Engineer: A tyrosine in a target loop stands out at this site, alongside a helix and a strand. The target is an Asp23/Gls24 family envelope stress response protein from Verrucomicrobiota.

Its sequence is: MEQQEPSIEIGDDQDGTLGQIKVNHTVVATIVKMAATSVKGVVGVGGSFIENVSALFSSKDYDKGVRVSEDEGGNYLIELRVHMEYGVELAKTAENLQLTVGKQVTNMTGKTVAAVDVIIEGVKMPEEVAASKKAAAEAAESE

The starting 74-residue minibinder is: MEKPRFTVELGLVAIRQFDYKGESFSVSYDGGPYIPYTRDELKEYLEELREEVKGDPKEYANVELMLKVLYPNQ

This is the structural model for those sequences.
């Protein structure tokens, strides 16, 4: 009985397939986070408030709140986990987020985005959002 | 089942919404299968779930928030 296995486990620099995928996904995740911060009503990505720039864009946690994969055609599949401000229209905000992220990723990478799956992990009260902004401003001053 | 417009996940409850108007849903509990619900059925489900989880302050708060978010004037 014949066995067929197309194994592509080559991750050296000259092939670069696995390394390029990781670098591209880091860049895509960064683009997604930047795009998400521009959407009114989105106040957090992956548990980080959008005002906490160092936590949001930490290279250590580049995939926190954003998962990037590719379908069989090489198109991006993006999963985005966010918190929204209490009181916004969730559906409209989610639609705006999906459109904005898809457009920005395509504009900056030249690749098609097949899906942007938005997962709302919670909401933050406006008072909590204001407190986060105040804490971020105070931390910056004390440095 | 068609692709949801978005998902809301709070604690053990994941709710997929299939229309932006908010009339078609499916719900998964604790990683279980997604069961379809109308808007009215979902409200009843969440109200019953709230009673079931009242002994867990975190889950109670999560279900309460879900109700407030999805049914803000009810």
């Amino acid at each position: 009985m014949e066995q067929q296995e197309p194994s592509i486990e080559i991750g050296d620099d000259q092939d670069g397939t696995l390394g390029q995928i990781k670098v591209n996904h880091t860049v895509v995740a960064t683009i997604v986070k930047m795009a998400a911060t521009s959407v009114k009503g989105v106040v957090g990505v992956g548990g980080s408030f959008i005002e906490n720039v160092s936590a949001l864009f930490s290279s250590k946690d580049y995939d926190k709140g954003v998962r990037v994969s590719e379908d069989e055609g090489g198109n991006y599949l993006i999963e985005l986990r966010v918190h929204m401000e209490y009181g916004v229209e969730l559906a409209k905000t989610a639609e705006n987020l999906q459109l904005t992220v898809g457009k920005q990723v395509t504009n900056m990478t030249g690749k098609t985005v097949a899906a942007v799956d938005v997962i709302i992990e919670g909401v933050k009260m406006p008072e909590e959002v204001a407190a986060s902004k105040k804490a971020a401003a105070e931390a910056a001053e004390s440095e | 089942m068609e692709k949801p417009r978005f998902t809301v996940e709070l604690g053990l409850v994941a709710i997929r919404q299939f229309d932006y108007k908010g009339e078609s849903f499916s719900v998964s509990y604790d990683g279980g299968p997604y069961i379809p619900y109308t808007r009215d059925e979902l409200k009843e489900y969440l109200e019953e779930l709230r009673e079931e989880v009242k002994g867990d302050p975190k889950e109670y708060a999560n279900v309460e928030l879900m109700l407030k978010v999805l049914y803000p004037n009810q």

How do they fit together?

Analyst: The structures and binding effects here all come from prediction, so they are informed guesses and not measurements. The binder's first strand pairs with the target's backbone at V118 and I120, while its second helix rests against that tyrosine, target Y86. Each trial changes the parent sequence, meaning the best design so far.

Engineer: Can K68I, in the binder's second helix, be regarded as beneficial?

Analyst: No, it is predicted to be detrimental. The lysine only grazes target Y86, yet with isoleucine the binder cannot be placed reliably. So faint a contact does not explain the loss, and K68 stays.

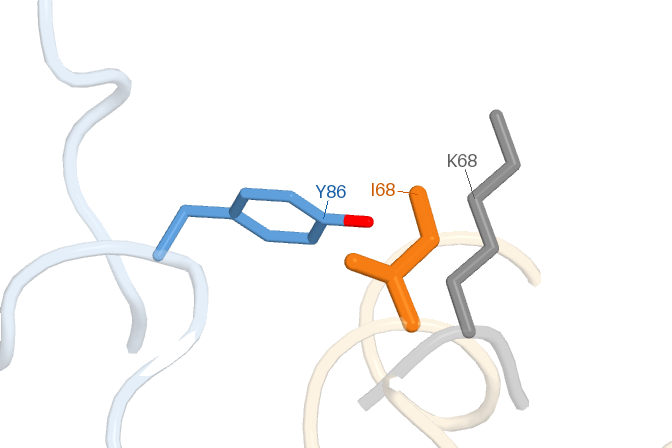
Binder K68I beside target Y86, with the old side chain gray, the new one orange and the target's residues blue. Dashes in these pictures mark polar contacts in a single prediction; a bond that most other predictions lack is treated as absent in the text.

Engineer: Would Y20W, in a binder loop, outcompete the parent sequence?

Analyst: Plausibly not; they look evenly matched in the predictions. Tyrosine lies against target E95 and hydrogen bonds to Q98. Tryptophan loses that bond but spreads over target A91, A94, E95 and Q98, perhaps a fair exchange. Y20 stays.

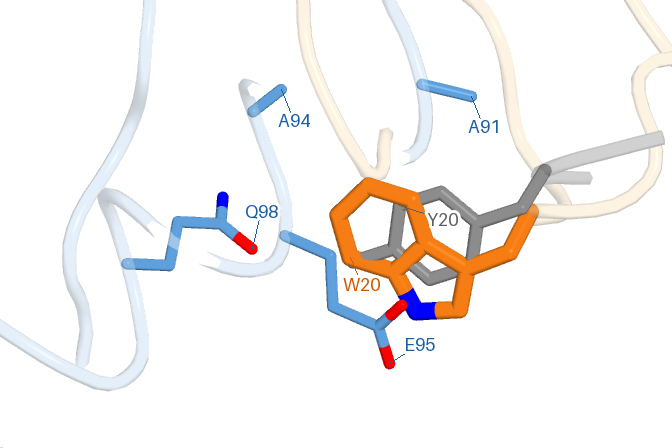
Binder Y20W with target A91, A94, E95 and Q98.

Engineer: Should I expect T7W, in the binder's first strand, to boost binding?

Analyst: No, expect a steep decline. T7 makes backbone hydrogen bonds with target V118 and I120 and leans on I119. The variant has no dependable docked position, possibly because the large ring disturbs that pairing.

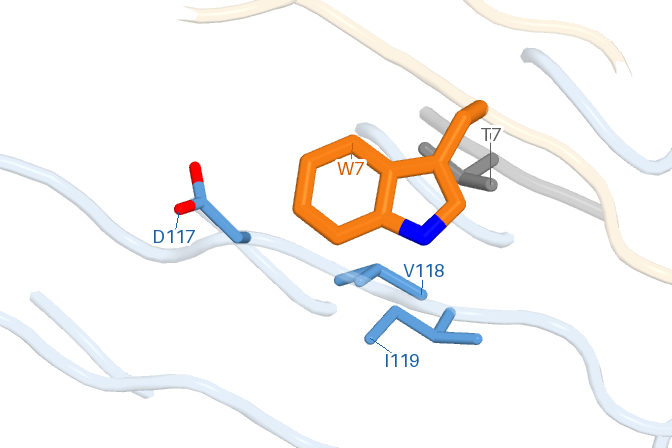
Binder T7W with target D117, V118 and I119.

Engineer: Does K68A undermine what the parent sequence already does well?

Analyst: No, it is predicted to keep pace. Alanine settles against target Y86, which lysine only brushes. The long, charged side chain seems dispensable, but with no gain the mutation is not carried forward.

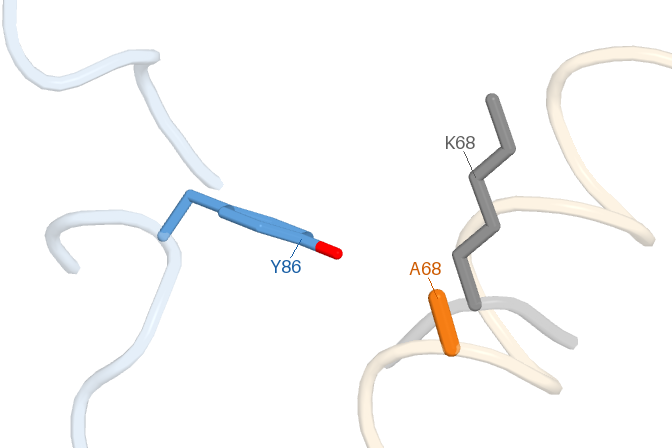
Binder K68A beside target Y86.

Engineer: Would T7N leave the binder holding the target any differently?

Analyst: Yes, much more weakly, by prediction. Threonine's strand pairing and contact with target I119 give way to an uncertain placement. Asparagine is also polar but is less suited to strands, which suggests that polarity alone is not enough.

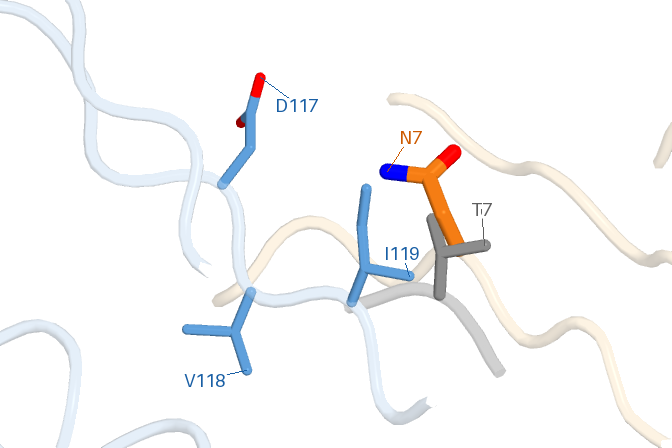
Binder T7N with target D117, V118 and I119.

Engineer: Can T7V be counted as a benefit?

Analyst: No, the computed effect is severely detrimental. Valine has nearly threonine's shape and favors strands, yet no convincing complex forms along target V118 to I120. It replaces a hydroxyl with a methyl, so the hydroxyl may matter, although the interface contacts show no partner for it.

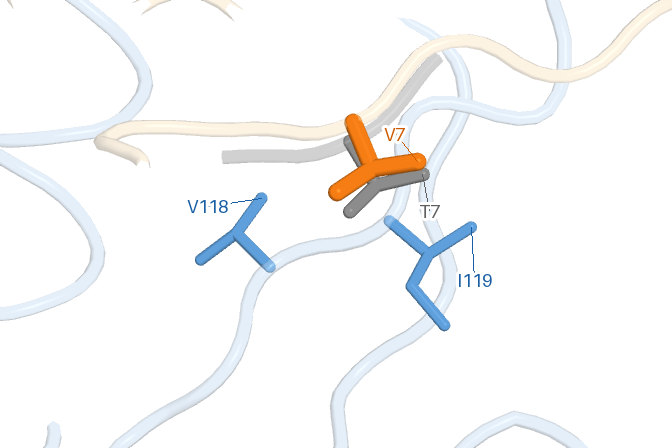
Binder T7V with target V118 and I119.

Engineer: Would the T7H variant outcompete the parent sequence?

Analyst: No, it is expected to lose badly. Where threonine sits against target I119, histidine leaves the docking unresolved. Its ring can form hydrogen bonds, but presumably cannot mimic a small hydroxyl-bearing side chain. T7 stays.

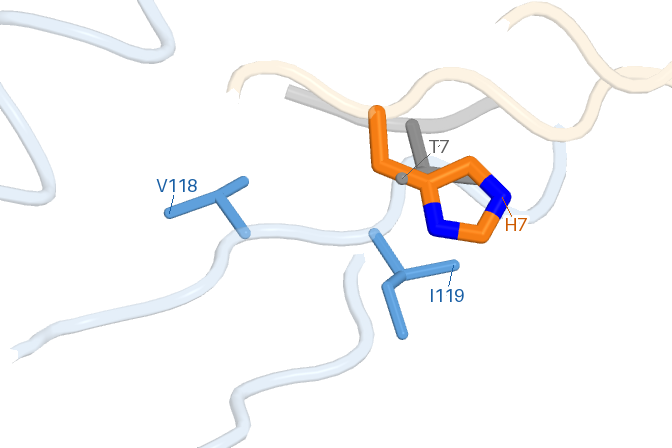
Binder T7H with target V118 and I119.

Engineer: Should I expect a boost from K3R, in the loop before the binder's first strand?

Analyst: Yes, a boost is predicted. Arginine keeps lysine's salt bridge to target D117 and adds contact with target A115. Its broad, flat charged group probably supplies extra packing while still pairing with the acid. K3R joins the parent sequence.

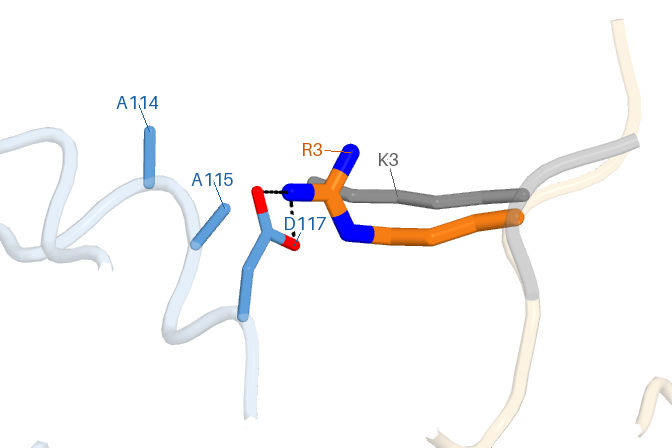
Binder K3R with target A114, A115 and D117.

Engineer: Does T7I undermine what this new parent sequence does well?

Analyst: Yes, it badly undermines the modelled binding. The pairing with target V118 and I120 is no longer predicted with any certainty. Isoleucine branches at the beta carbon as threonine does, but as with valine, that branching appears insufficient.

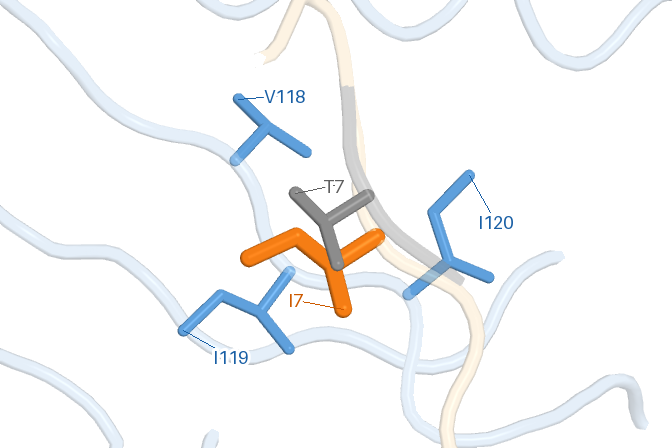
Binder T7I with target V118, I119 and I120.

Engineer: Would K68I change binding now that the binder carries R3?

Analyst: Yes, predicted binding is far weaker. Lysine again just skims target Y86, and the isoleucine variant again lacks a trustworthy placement. Since alanine is tolerated, the trouble may lie in what isoleucine introduces, such as branching that suits helices poorly.

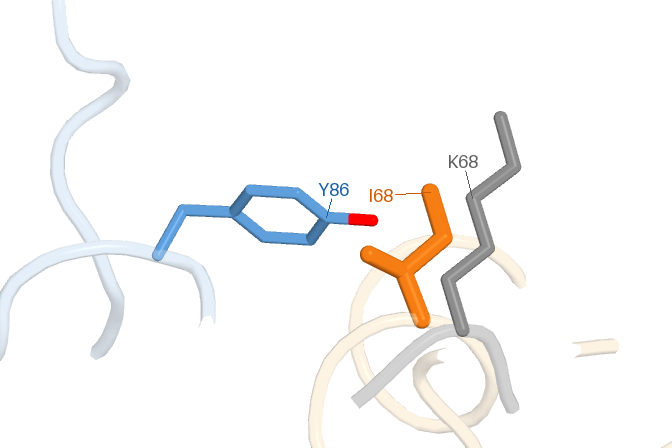
Binder K68I beside target Y86.

Engineer: Can K68T be regarded as helpful for engaging the target?

Analyst: No, it is computed to be detrimental. Threonine makes fuller contact with target Y86 than lysine does, but neighboring binder V69 loses its own contact with that ring. Threonine and isoleucine are both beta-branched, so both may unsettle this part of the helix. K68 stays.

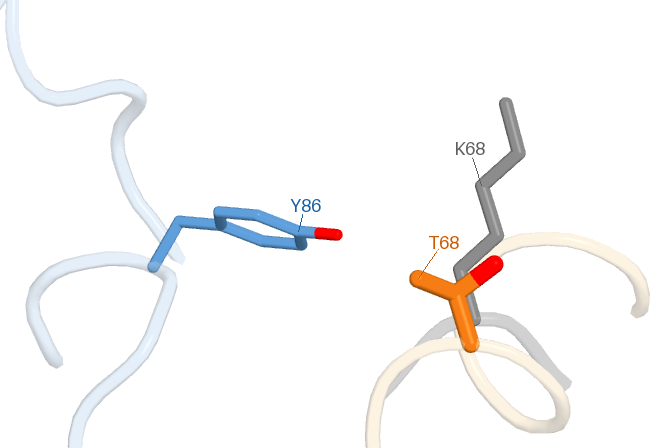
Binder K68T beside target Y86.

Engineer: Would L10G, in the binder's first strand, win out over the parent sequence?

Analyst: No, it is predicted to lose by a wide margin. Leucine has only glancing contact with target E121 and G122, yet glycine leaves no reliable complex. Those contacts hardly account for it. Glycine may loosen the strand or remove support within the binder.

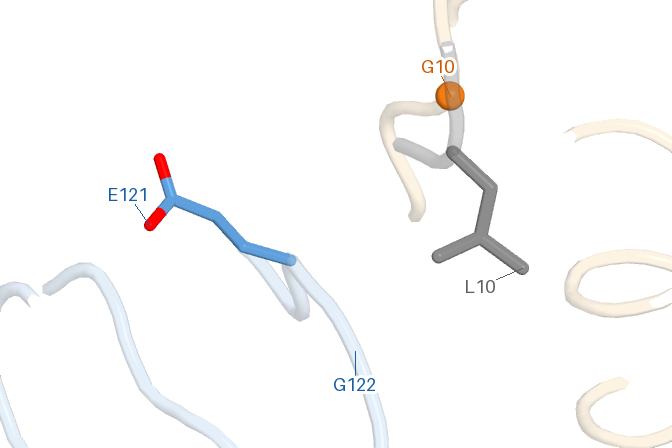
Binder L10G with target E121 and G122.

Engineer: Should I expect F6W, on the same strand, to strengthen binding?

Analyst: No, expect a sharp drop. Phenylalanine nestles among target L90, A91, A94, V118 and I120, a hydrophobic patch between helix and strand. With tryptophan the binder finds no clear seat, probably because the larger ring does not fit there.

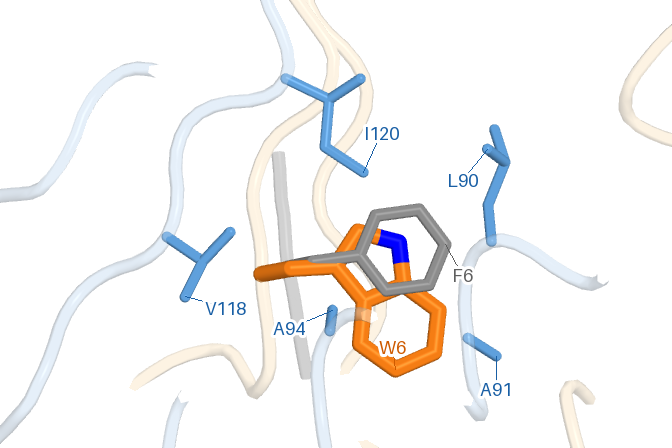
Binder F6W with target L90, A91, A94, V118 and I120.

Engineer: Does R5V, also on that strand, undermine the parent sequence?

Analyst: No, it builds on it, with a large predicted gain. R5 makes a backbone hydrogen bond to target Q98, whereas valine rests on target A91. A compact, nonpolar side chain plausibly suits that alanine and steadies the binder's strand. R5V is carried forward with K3R.

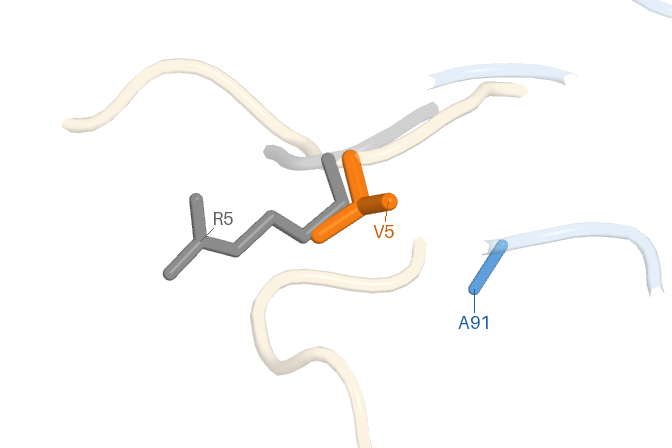
Binder R5V beside target A91.

Engineer: Would V69Y, in the binder's second helix, make it bind any differently?

Analyst: Yes, far more weakly in the prediction. Valine fits against target Y86, L90 and V123. Tyrosine keeps Y86 and L90, reaches G87 and V88, and hydrogen bonds to the target backbone at V88 and L90, but loses V123. The added contacts do not explain the decline; perhaps the bulk disrupts a snug hydrophobic fit. V69 stays.

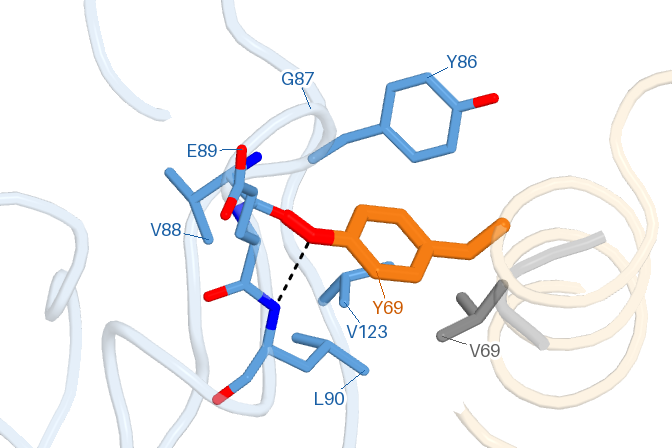
Binder V69Y with target Y86, G87, V88, E89, L90 and V123.

Engineer: Can V8L, in the binder's first strand, be regarded as beneficial?

Analyst: Yes, it is predicted to be beneficial. Both side chains lie against target I120, so the contacts alone do not show why. Leucine's longer reach may fill the space more fully. V8L joins the parent sequence.

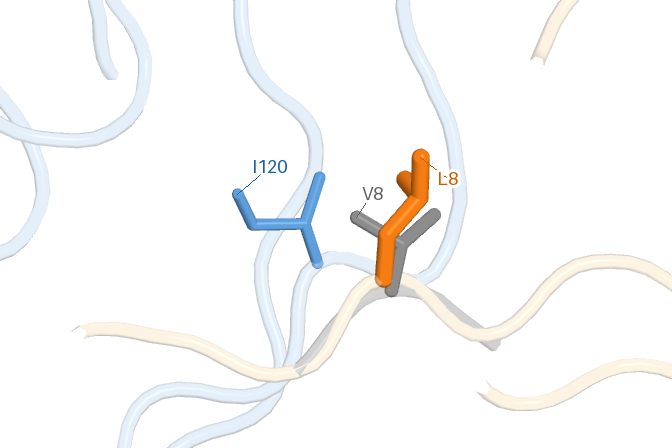
Binder V8L beside target I120.

Engineer: Would the Y20N variant outcompete the parent sequence?

Analyst: No, it is expected to fall far behind. In this parent sequence, binder Y20 lies across target A91 and K92, and with asparagine no credible binding arrangement emerges. Given that tryptophan holds level in the starting design, a broad aromatic surface seems to be what this loop needs.

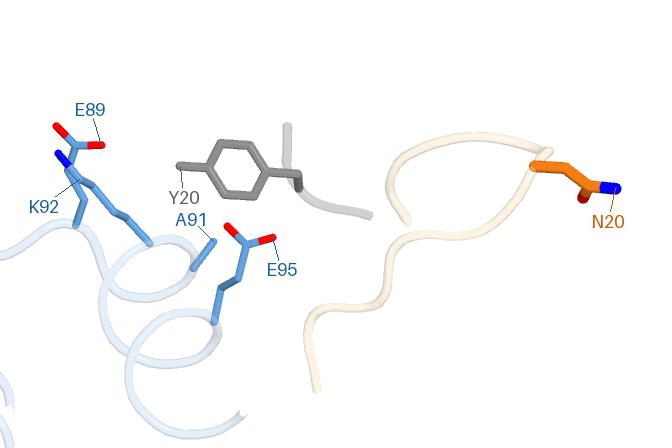
Binder Y20N, laid onto the parent sequence's pose, with target E89, A91, K92 and E95.

Engineer: Which design ranks highest overall?

Analyst: The K3R/R5V/V8L variant, which has a confidently modelled interface and is predicted to bind far better than the start.

Its sequence is: MERPVFTLELGLVAIRQFDYKGESFSVSYDGGPYIPYTRDELKEYLEELREEVKGDPKEYANVELMLKVLYPNQ

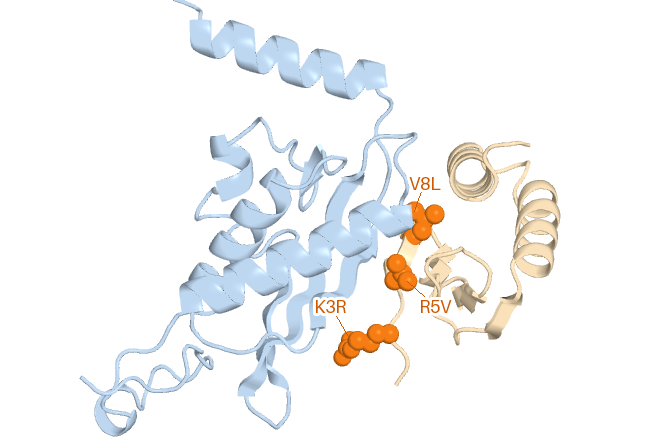
The whole final complex, with the target pale blue, the binder pale orange and the side chains of K3R/R5V/V8L as orange spheres.

Engineer: What does this target want from a binder?

Analyst: The predictions favor a binder strand paired with target V118 and I120 through the backbones of T7 and E9, with E9 also forming a salt bridge to target R81. Along that stretch of the binder, they favor arginine at 3 for target D117 and A115, a compact hydrophobic residue at 5 for target A91, phenylalanine at 6 for the hydrophobic patch, and leucine at 8 for target I120. At binder position 7, threonine far outranks every replacement tried, even valine.

Elsewhere on the binder, they favor an aromatic ring at 20 against the target helix, with L65 and V69 providing aliphatic contact to target Y86 and V123. They argue against larger rings at 6, tyrosine at 69, glycine at 10, asparagine at 20 and beta-branched residues at 68. Positions 10 and 68 deserve care despite their light contact with the target, and added contacts alone do not ensure better predicted binding.